# Shaping a nanobody for the ribonuclease P protein component

A tyrosine on a strand marks this site, offering both an aromatic ring and a hydrogen-bonding hydroxyl. It belongs to the target, the ribonuclease P protein component of Candidatus Atelocyanobacterium thalassa.

Target sequence: MGLPKNNRLRHYKAFKSVYKRGECYQSSQFIMHSLFDTNKNHQILPTQFGISISQKVSKKAIVRNYLKRQVKSVIRTFLPKIVSGYQVVIVVKKQPQVCQYNIFLREIKELLINAKIVYGY

Starting nanobody: QVQLVESGGGLVQPGGSLRLSCAASGSSVFILLMGWYRQAPGEQRESVASMYHHGITNYADSVKGRFTISRDNAKNTVALQMNSLKPEDTAVYYCHALTALSYNWREYWGQGTQVTVSS

Backbone model:
């Protein structure tokens, strides 16, 4: 099961904007870019996530899609405490050999805390 | 439930200064945005200044350079330092707060504090 529709960063221009204008955070497995932005109507929109897998991780689409699903699963565990108004791109830059989900969980939590995107940790 | 309590209003001469203060009371709750609106008699309520939890600020053009907003996230307080006050700043000033986690969007307003700038 993927992310809720309103939490999906979908448009290529949105990805480019986050890469160009966003703050950058790094961990062993990930690079995270975050941009806090509100729409023109002064409304706070739900935070949107995009996930990218470096081809250095795998050239096989089935592997990249599996990794995307794992990252989405981790993000879903934090959604109740996600602060609205961010556009976030998470890039998987390498895959751990063992304990992949636990490492993803720990590192993504730390990235979100450091970027002030989650509340209550 | 969040309740907002303002203080610091009053009467001041043109060119003077006032500091408005607002405290959010209630259980531990995340407040994304805190700020100030104002309303003069017969006018619409307008935004004056606001600050997000991570420090980004917005100011109305009419107050830029004269007003400074500050925020203490640990105490859930916001303050507005108003310098070089003008008669046109006379209004009721309202504290405003927005909570927005995921899709749980809530807006809160204070009861207002009067600011009067008069010779």
């Amino acid at each position: 099961m993927g992310l809720p529709k309103n939490n999906r960063l979908r448009h290529y221009k949105a990805f480019k904007s986050v890469y160009k204008r966003g703050e950058c955070y790094q961990s062993s497995q990930f690079i995270m870019h975050s941009l806090f932005d509100t729409n023109k109507n002064h409304q706070i929109l739900p935070t949107q996530f995009g996930i990218s897998i470096s081809q250095k991780v795998s050239k096989k689409a089935i592997v990249r899609n599996y990794l995307k699903r794992q990252v989405k699963s981790v993000i879903r565990t934090f959604l109740p405490k996600i602060v609205s108004g961010y556009q976030v791109v998470i890039v998987v830059k390498k895959q751990p050999q063992v304990c992949q989900y636990n490492i993803f969980l720990r590192e993504i939590k730390e990235l979100l805390i450091n970027a002030k995107i989650v509340y209550g940790y | 439930q969040v309740q907002l309590v303002e203080s610091g209003g009053g009467l001041v001469q043109p060119g003077g200064s006032l500091r408005l203060s607002c405290a959010a009371s209630g259980s531990s709750v995340f407040i994304l945005l805190m700020g100030w609106y104002r309303q003069a008699p017969g006018e619409q309520r307008e935004s004056v200044a606001s600050m997000y939890h991570h420090g980004i600020t917005n100011y109305a053009d009419s107050v830029k350079g004269r007003f400074t907003i500050s925020r203490d996230n640990a105490k859930n307080t916001v303050a507005l330092q108003m310098n070089s006050l003008k008669p046109e700043d006379t209004a009721v000033y309202y504290c405003h707060a927005l909570t927005a986690l995921s899709y749980n969007w809530r807006e809160y307003w204070g009861q207002g504090t009067q600011v009067t700038v008069s010779s």

Every structure here is computed, and every verdict on binding comes from a predicted interface rather than a measurement.

The tyrosine is target Y86, which the starting binder meets with CDR2, the second of its three binding loops. Each candidate carries substitutions in the binder and is compared with the working design, the best one so far.

## L32V/L101F

Q: What follows from L32V in CDR1 with L101F in CDR3?

A: The modelled interaction gets much weaker. Binder L32 rests against target F36 and I44, and binder L101 against target V83 and Y119. With one shortened and the other enlarged, the nanobody cannot be placed reliably. Either substitution could be responsible.

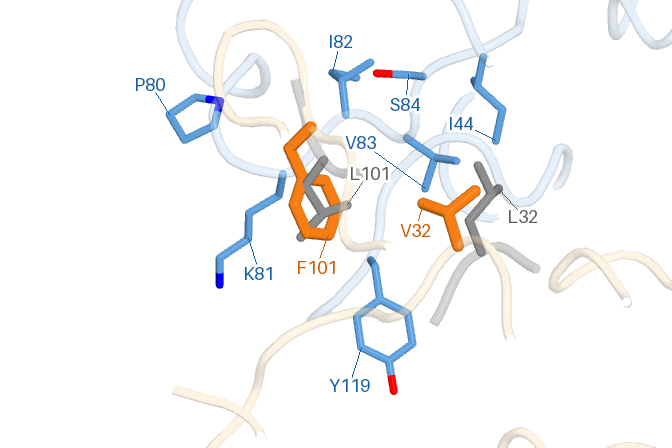
L32V/L101F with target I44, V83 and Y119, showing old side chains in gray, new ones in orange and target residues in blue. Each close-up shows one of several predicted models, with close polar atoms joined by dashes; only those that persist from model to model count as bonds in the text.

## H53Y

Q: How does H53Y in CDR2 fare?

A: It is predicted to weaken binding greatly. The histidine lies against target Y86 and hydrogen-bonds to both that residue and the backbone of target K116. The candidate's position is uncertain, but a longer tyrosine plausibly cannot reproduce this geometry.

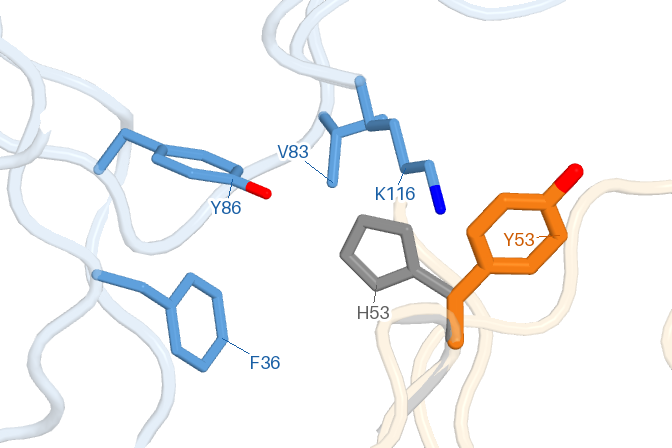
H53Y laid onto the earlier pose, with target F36, Y86 and K116.

## Y103L

Q: What does Y103L do in CDR3?

A: It is expected to hurt. The tyrosine touches target N6 and P46 and hydrogen-bonds to target N7. Leucine has neither ring nor hydroxyl, which may be why no dependable arrangement emerges.

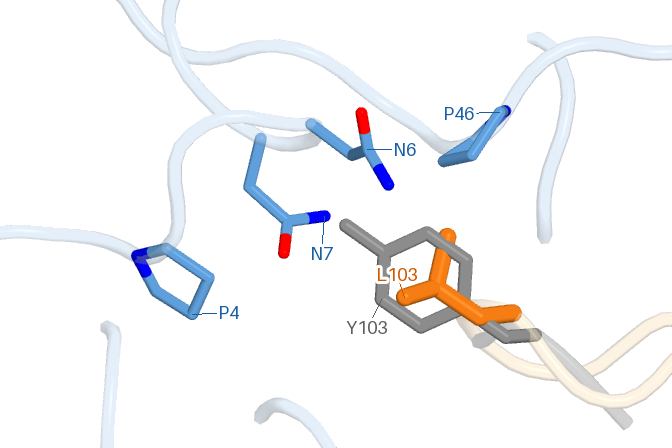
Y103L with target N6, N7 and P46.

## A100W/Y103S

Q: What happens when CDR3 takes A100W/Y103S?

A: Predicted binding weakens sharply. Binder A100 hydrogen-bonds through its backbone to target S84, where tryptophan may be too bulky, while serine removes the ring that meets target N6 and P46. The new contacts are uncertain, and the two effects cannot be separated.

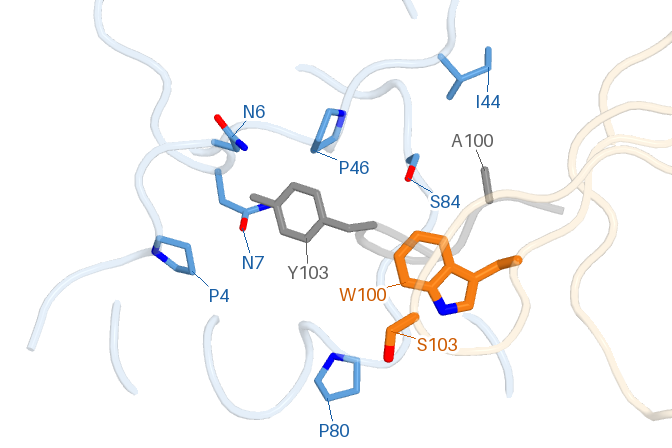
A100W/Y103S laid onto the earlier pose, with target N6, N7, P46 and S84.

## L32I/A100I

Q: How do two isoleucines, L32I/A100I, affect the design?

A: They are expected to hurt badly. Isoleucine branches next to the backbone, which could disturb the packing of binder position 32 against target F36 and I44, or the bonds from binder position 100 to target S84. No trustworthy structure settles which.

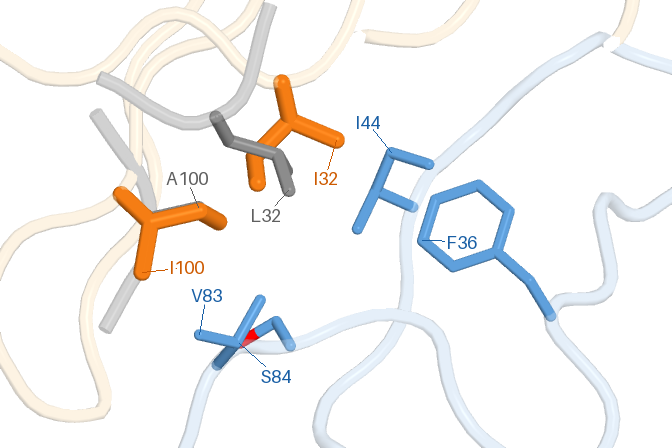
L32I/A100I with target F36, I44 and S84.

## H53P/H54M

Q: What comes of H53P/H54M in CDR2?

A: The modelled interaction becomes far weaker. Both histidines contact target Y86, and binder H54 also meets target F36. The replacements lack their polar rings, and proline restricts the backbone. Either change might explain why the binder finds no settled position.

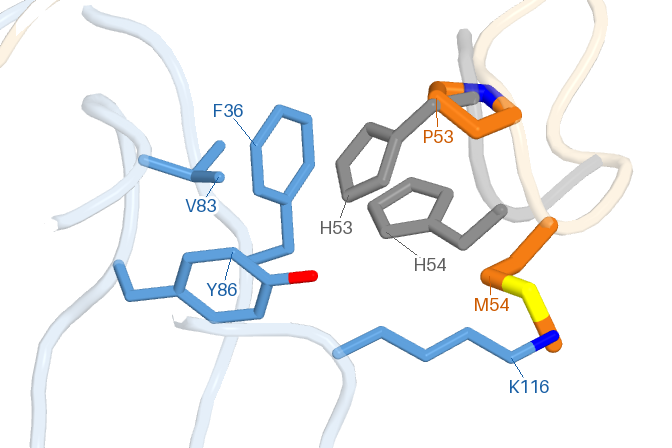
H53P/H54M laid onto the earlier pose, with target F36, Y86 and K116.

## F30L/L32P

Q: What is the effect of F30L/L32P in CDR1?

A: The pair is predicted to weaken binding severely. Binder F30 covers target V83 and Y119, while binder L32 meets target F36 and I44. Smaller side chains may give up hydrophobic contact and proline may distort the loop, though the resulting complex is too uncertain to tell.

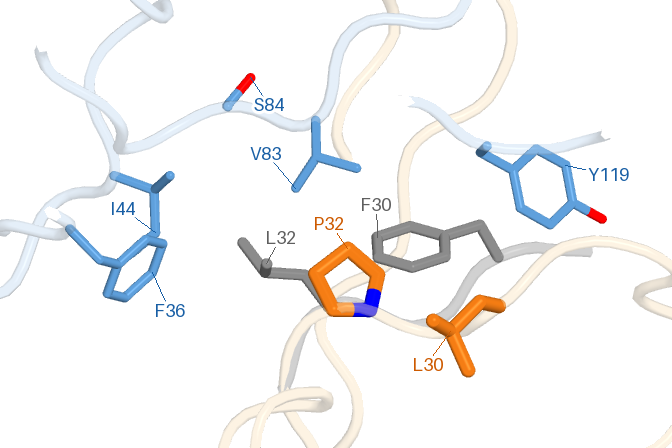
F30L/L32P laid onto the earlier pose, with target F36, I44, V83 and Y119.

## A100L

Q: What does A100L do by itself?

A: It is expected to hurt greatly. Alanine's backbone bonds to target S84 give way to an uncertain placement. This close approach probably leaves little room for a side chain, consistent with the paired candidates carrying tryptophan or isoleucine here.

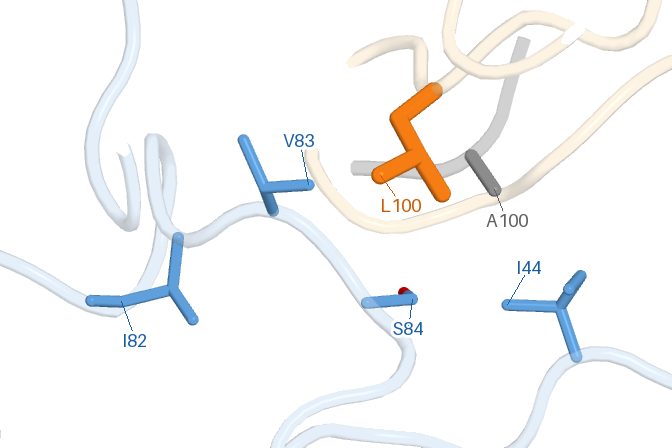
A100L laid onto the earlier pose, with target I44, V83 and S84.

## S102T

Q: How does S102T, adding a methyl group in CDR3, turn out?

A: The modelled interaction gets stronger, and this becomes the working design. Threonine keeps serine's backbone bond to target I82 and gives up the one to target S84. It also nestles against target L79 and hydrogen-bonds to the backbone of target L79 and I82, so combining a methyl with a hydroxyl appears to suit this spot.

Nearby, binder Y103 moves from target N6, N7 and P46 to target L79 and P80, and binder W105 gains contact with target I44.

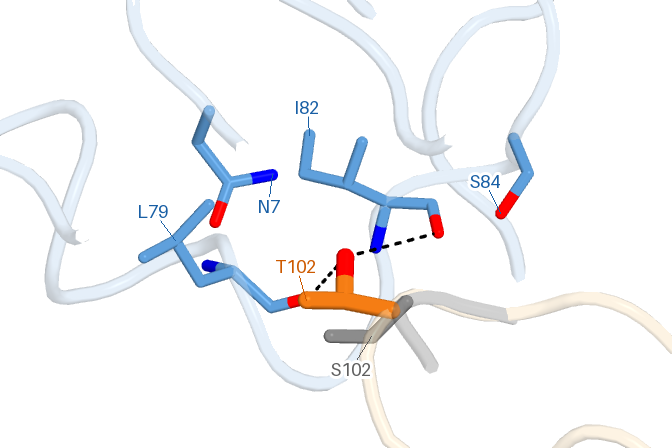
S102T with target L79, I82 and S84.

## W105R

Q: What results from W105R in CDR3?

A: It is predicted to strengthen binding and is carried forward with S102T. Tryptophan lies across target I44, L45, P46 and S84, whereas the charged, flexible arginine only grazes target I44. The contacts do not explain the gain.

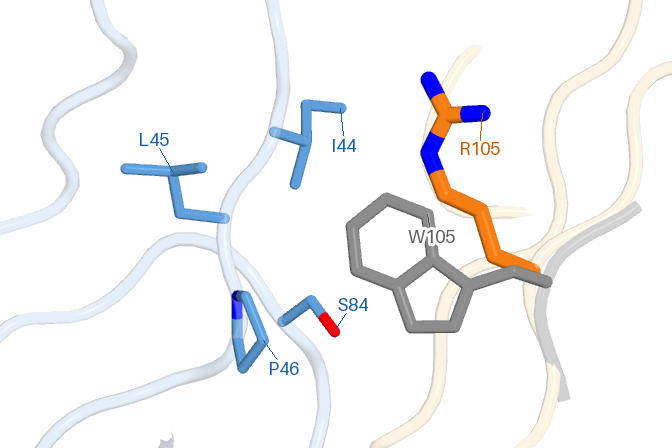
W105R with target I44, L45, P46 and S84.

## N58D

Q: What does a negative charge from N58D do in CDR2?

A: Predicted binding stays about the same, so N58 remains. Both side chains merely brush target H42. A hydrogen bond appears between binder Y37 and target H42, without evident benefit.

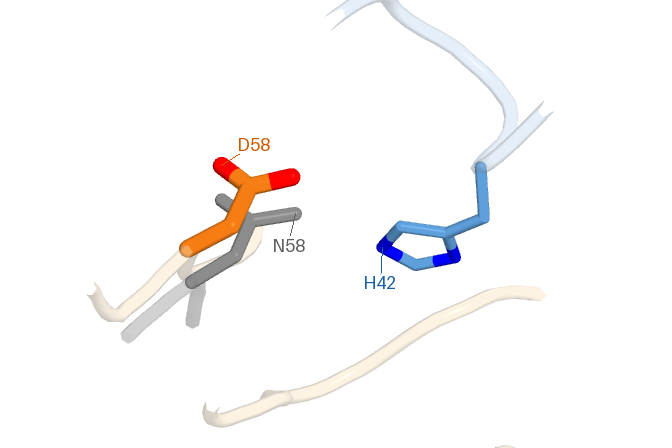
N58D with target H42.

## I56V

Q: How does trimming CDR2 with I56V play out?

A: The modelled interaction is essentially unchanged, and the substitution is not kept. Isoleucine has no consistent target contact at this stage and valine scarcely reaches target T38, suggesting a peripheral position.

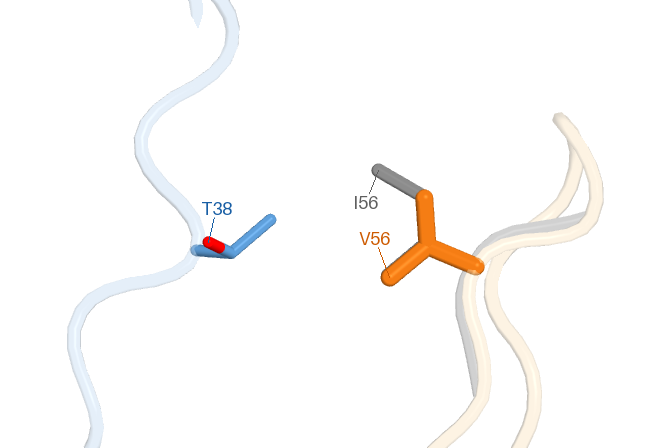
I56V with target T38.

## L98F

Q: What happens with L98F in CDR3?

A: A large weakening of binding is predicted. Both residues sit against target I44, and binder R105 even gains a hydrogen bond to target S84. The ring may fit awkwardly, but the contacts leave the loss unexplained.

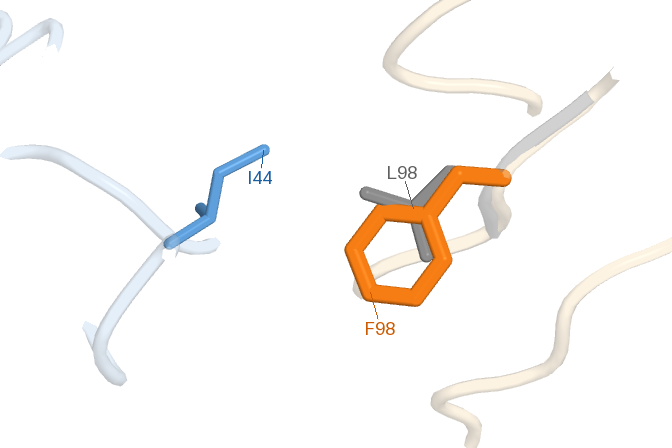
L98F with target I44.

## L101W/Y103V

Q: How does the working design respond to L101W/Y103V?

A: Its modelled interaction gets far weaker. Binder L101 meets target V83, and binder Y103 meets target L79 and P80. Adding bulk at the first and removing the ring at the second leaves no reliable placement, and either could contribute.

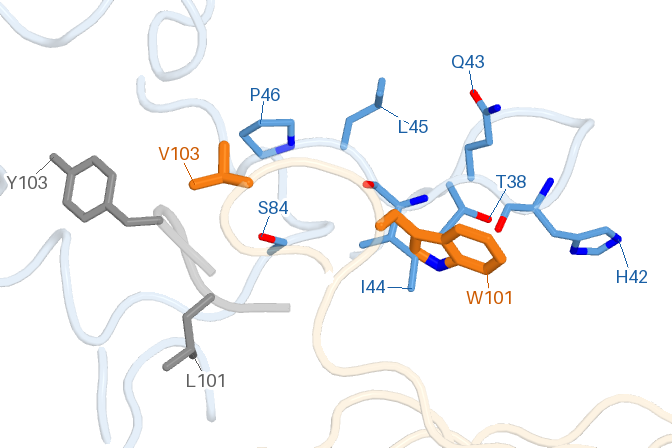
L101W/Y103V laid onto the earlier pose, with target I44, P46 and S84.

## Y103S

Q: What does Y103S do alone?

A: It is expected to hurt substantially. Tyrosine's packing against target L79 and P80 is replaced by glancing contact with target P46 and S84. Binder Y52 and L98 lose target I44, and binder T102 loses a bond to target I82. New hydrogen bonds to target S84 and H42 do not compensate. Together with Y103L, this suggests that the aromatic side chain matters.

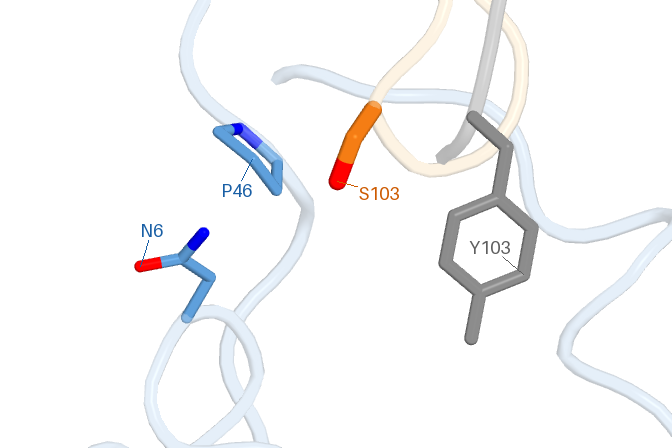
Y103S with the old binder laid onto the new pose, showing target N6 and P46.

## S28N

Q: What follows from S28N in CDR1?

A: Little changes in predicted binding, and S28 stays. Either polar residue only skims target Y119. Elsewhere, binder H54 gains contact with target Y86 while binder L98 loses target I44.

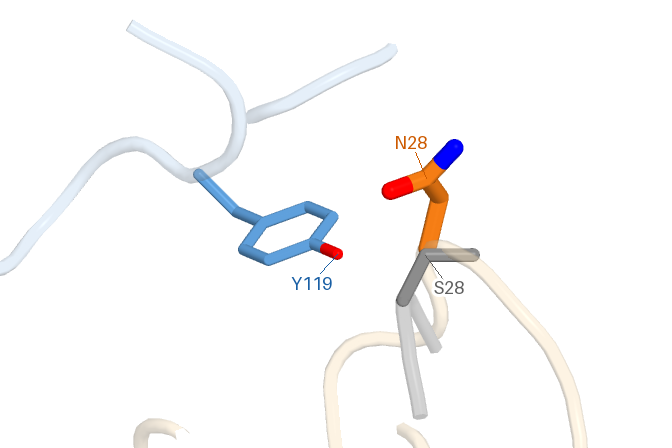
S28N with target Y119.

## L101W

Q: How does L101W fare on its own?

A: The modelled interaction weakens drastically. Leucine fits against target V83, but with tryptophan the binder has no well-defined position. Excess bulk is a likely cause, which also fits the earlier pair containing L101F.

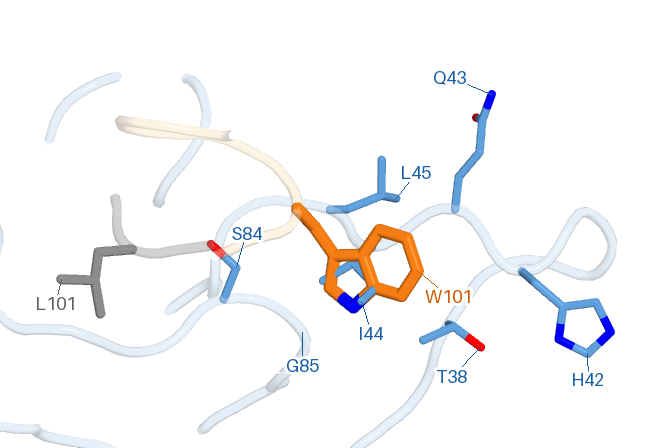
L101W laid onto the earlier pose, with target I44, S84 and G85.

## H53I

Q: What does an aliphatic side chain, H53I, do in CDR2?

A: It is predicted to weaken binding greatly. Histidine's bonds to target Y86 and K116 disappear, and isoleucine makes no lasting contact, although binder I56 picks up target F36. Since tyrosine also fares poorly, the position seems to need histidine's compact, polar ring.

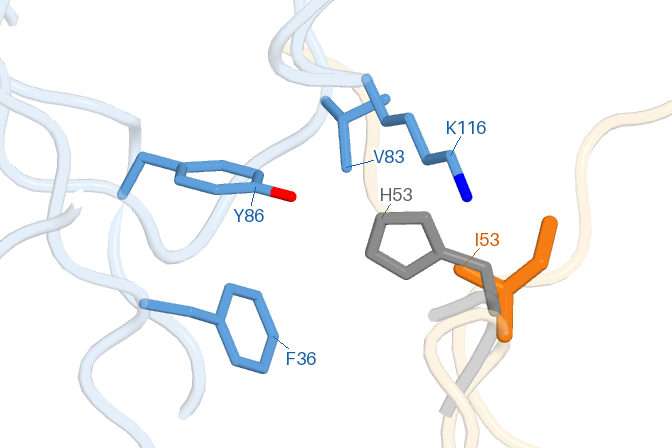
H53I with target F36, Y86 and K116.

## L33R/H54N

Q: What comes of L33R in CDR1 with H54N in CDR2?

A: The pair is expected to help, and both join the working design. Binder position 33 goes from no stable contact to a light touch on target I44. Binder position 54 trades packing against target F36 for a hydrogen bond to target Y86, while binder H53 takes up target F36. An amide is a plausible partner for a tyrosine hydroxyl, but neither substitution is tested alone.

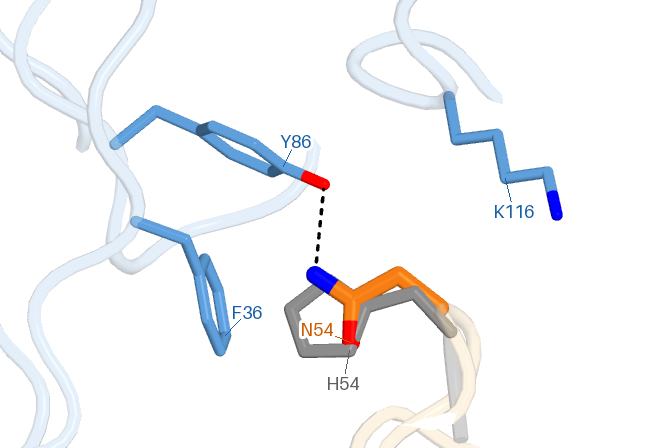
H54N with target F36, Y86 and K116.

## L33R/H54N/S102T/W105R

The best design overall carries these four substitutions. Its modelled interaction is far stronger than that of the starting nanobody, and its interface is predicted with confidence.

Final sequence: QVQLVESGGGLVQPGGSLRLSCAASGSSVFILRMGWYRQAPGEQRESVASMYHNGITNYADSVKGRFTISRDNAKNTVALQMNSLKPEDTAVYYCHALTALTYNRREYWGQGTQVTVSS

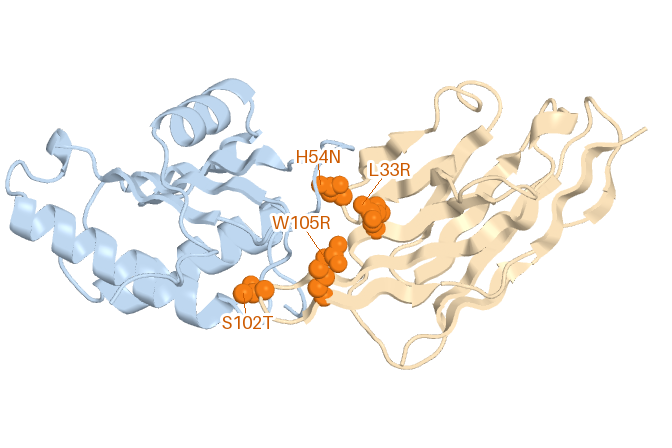
The final complex, with the target pale blue, the binder pale orange and side chains that differ from the start as orange spheres.

## What this target wants from a binder

The predictions favor hydrophobic cover on two target patches: binder L32, Y52 and L98 on the patch formed by target F36 and I44, and binder F30 and L101 around target V83. At target Y86 they favor hydrogen-bonding partners, with histidine at binder position 53 and asparagine at 54, the latter supported only alongside R33.

In CDR3, they favor a small alanine at 100 for backbone pairing with target S84, threonine at 102 against target L79 and I82, and tyrosine at 103 against target L79 and P80. Arginine is preferred to tryptophan at binder position 105 for unclear reasons, while conservative changes at 28, 56 and 58 make little difference.

The predictions argue against bulk at binder position 100, aromatic replacements for its leucines at 98 and 101, and giving up H53 or the ring of Y103.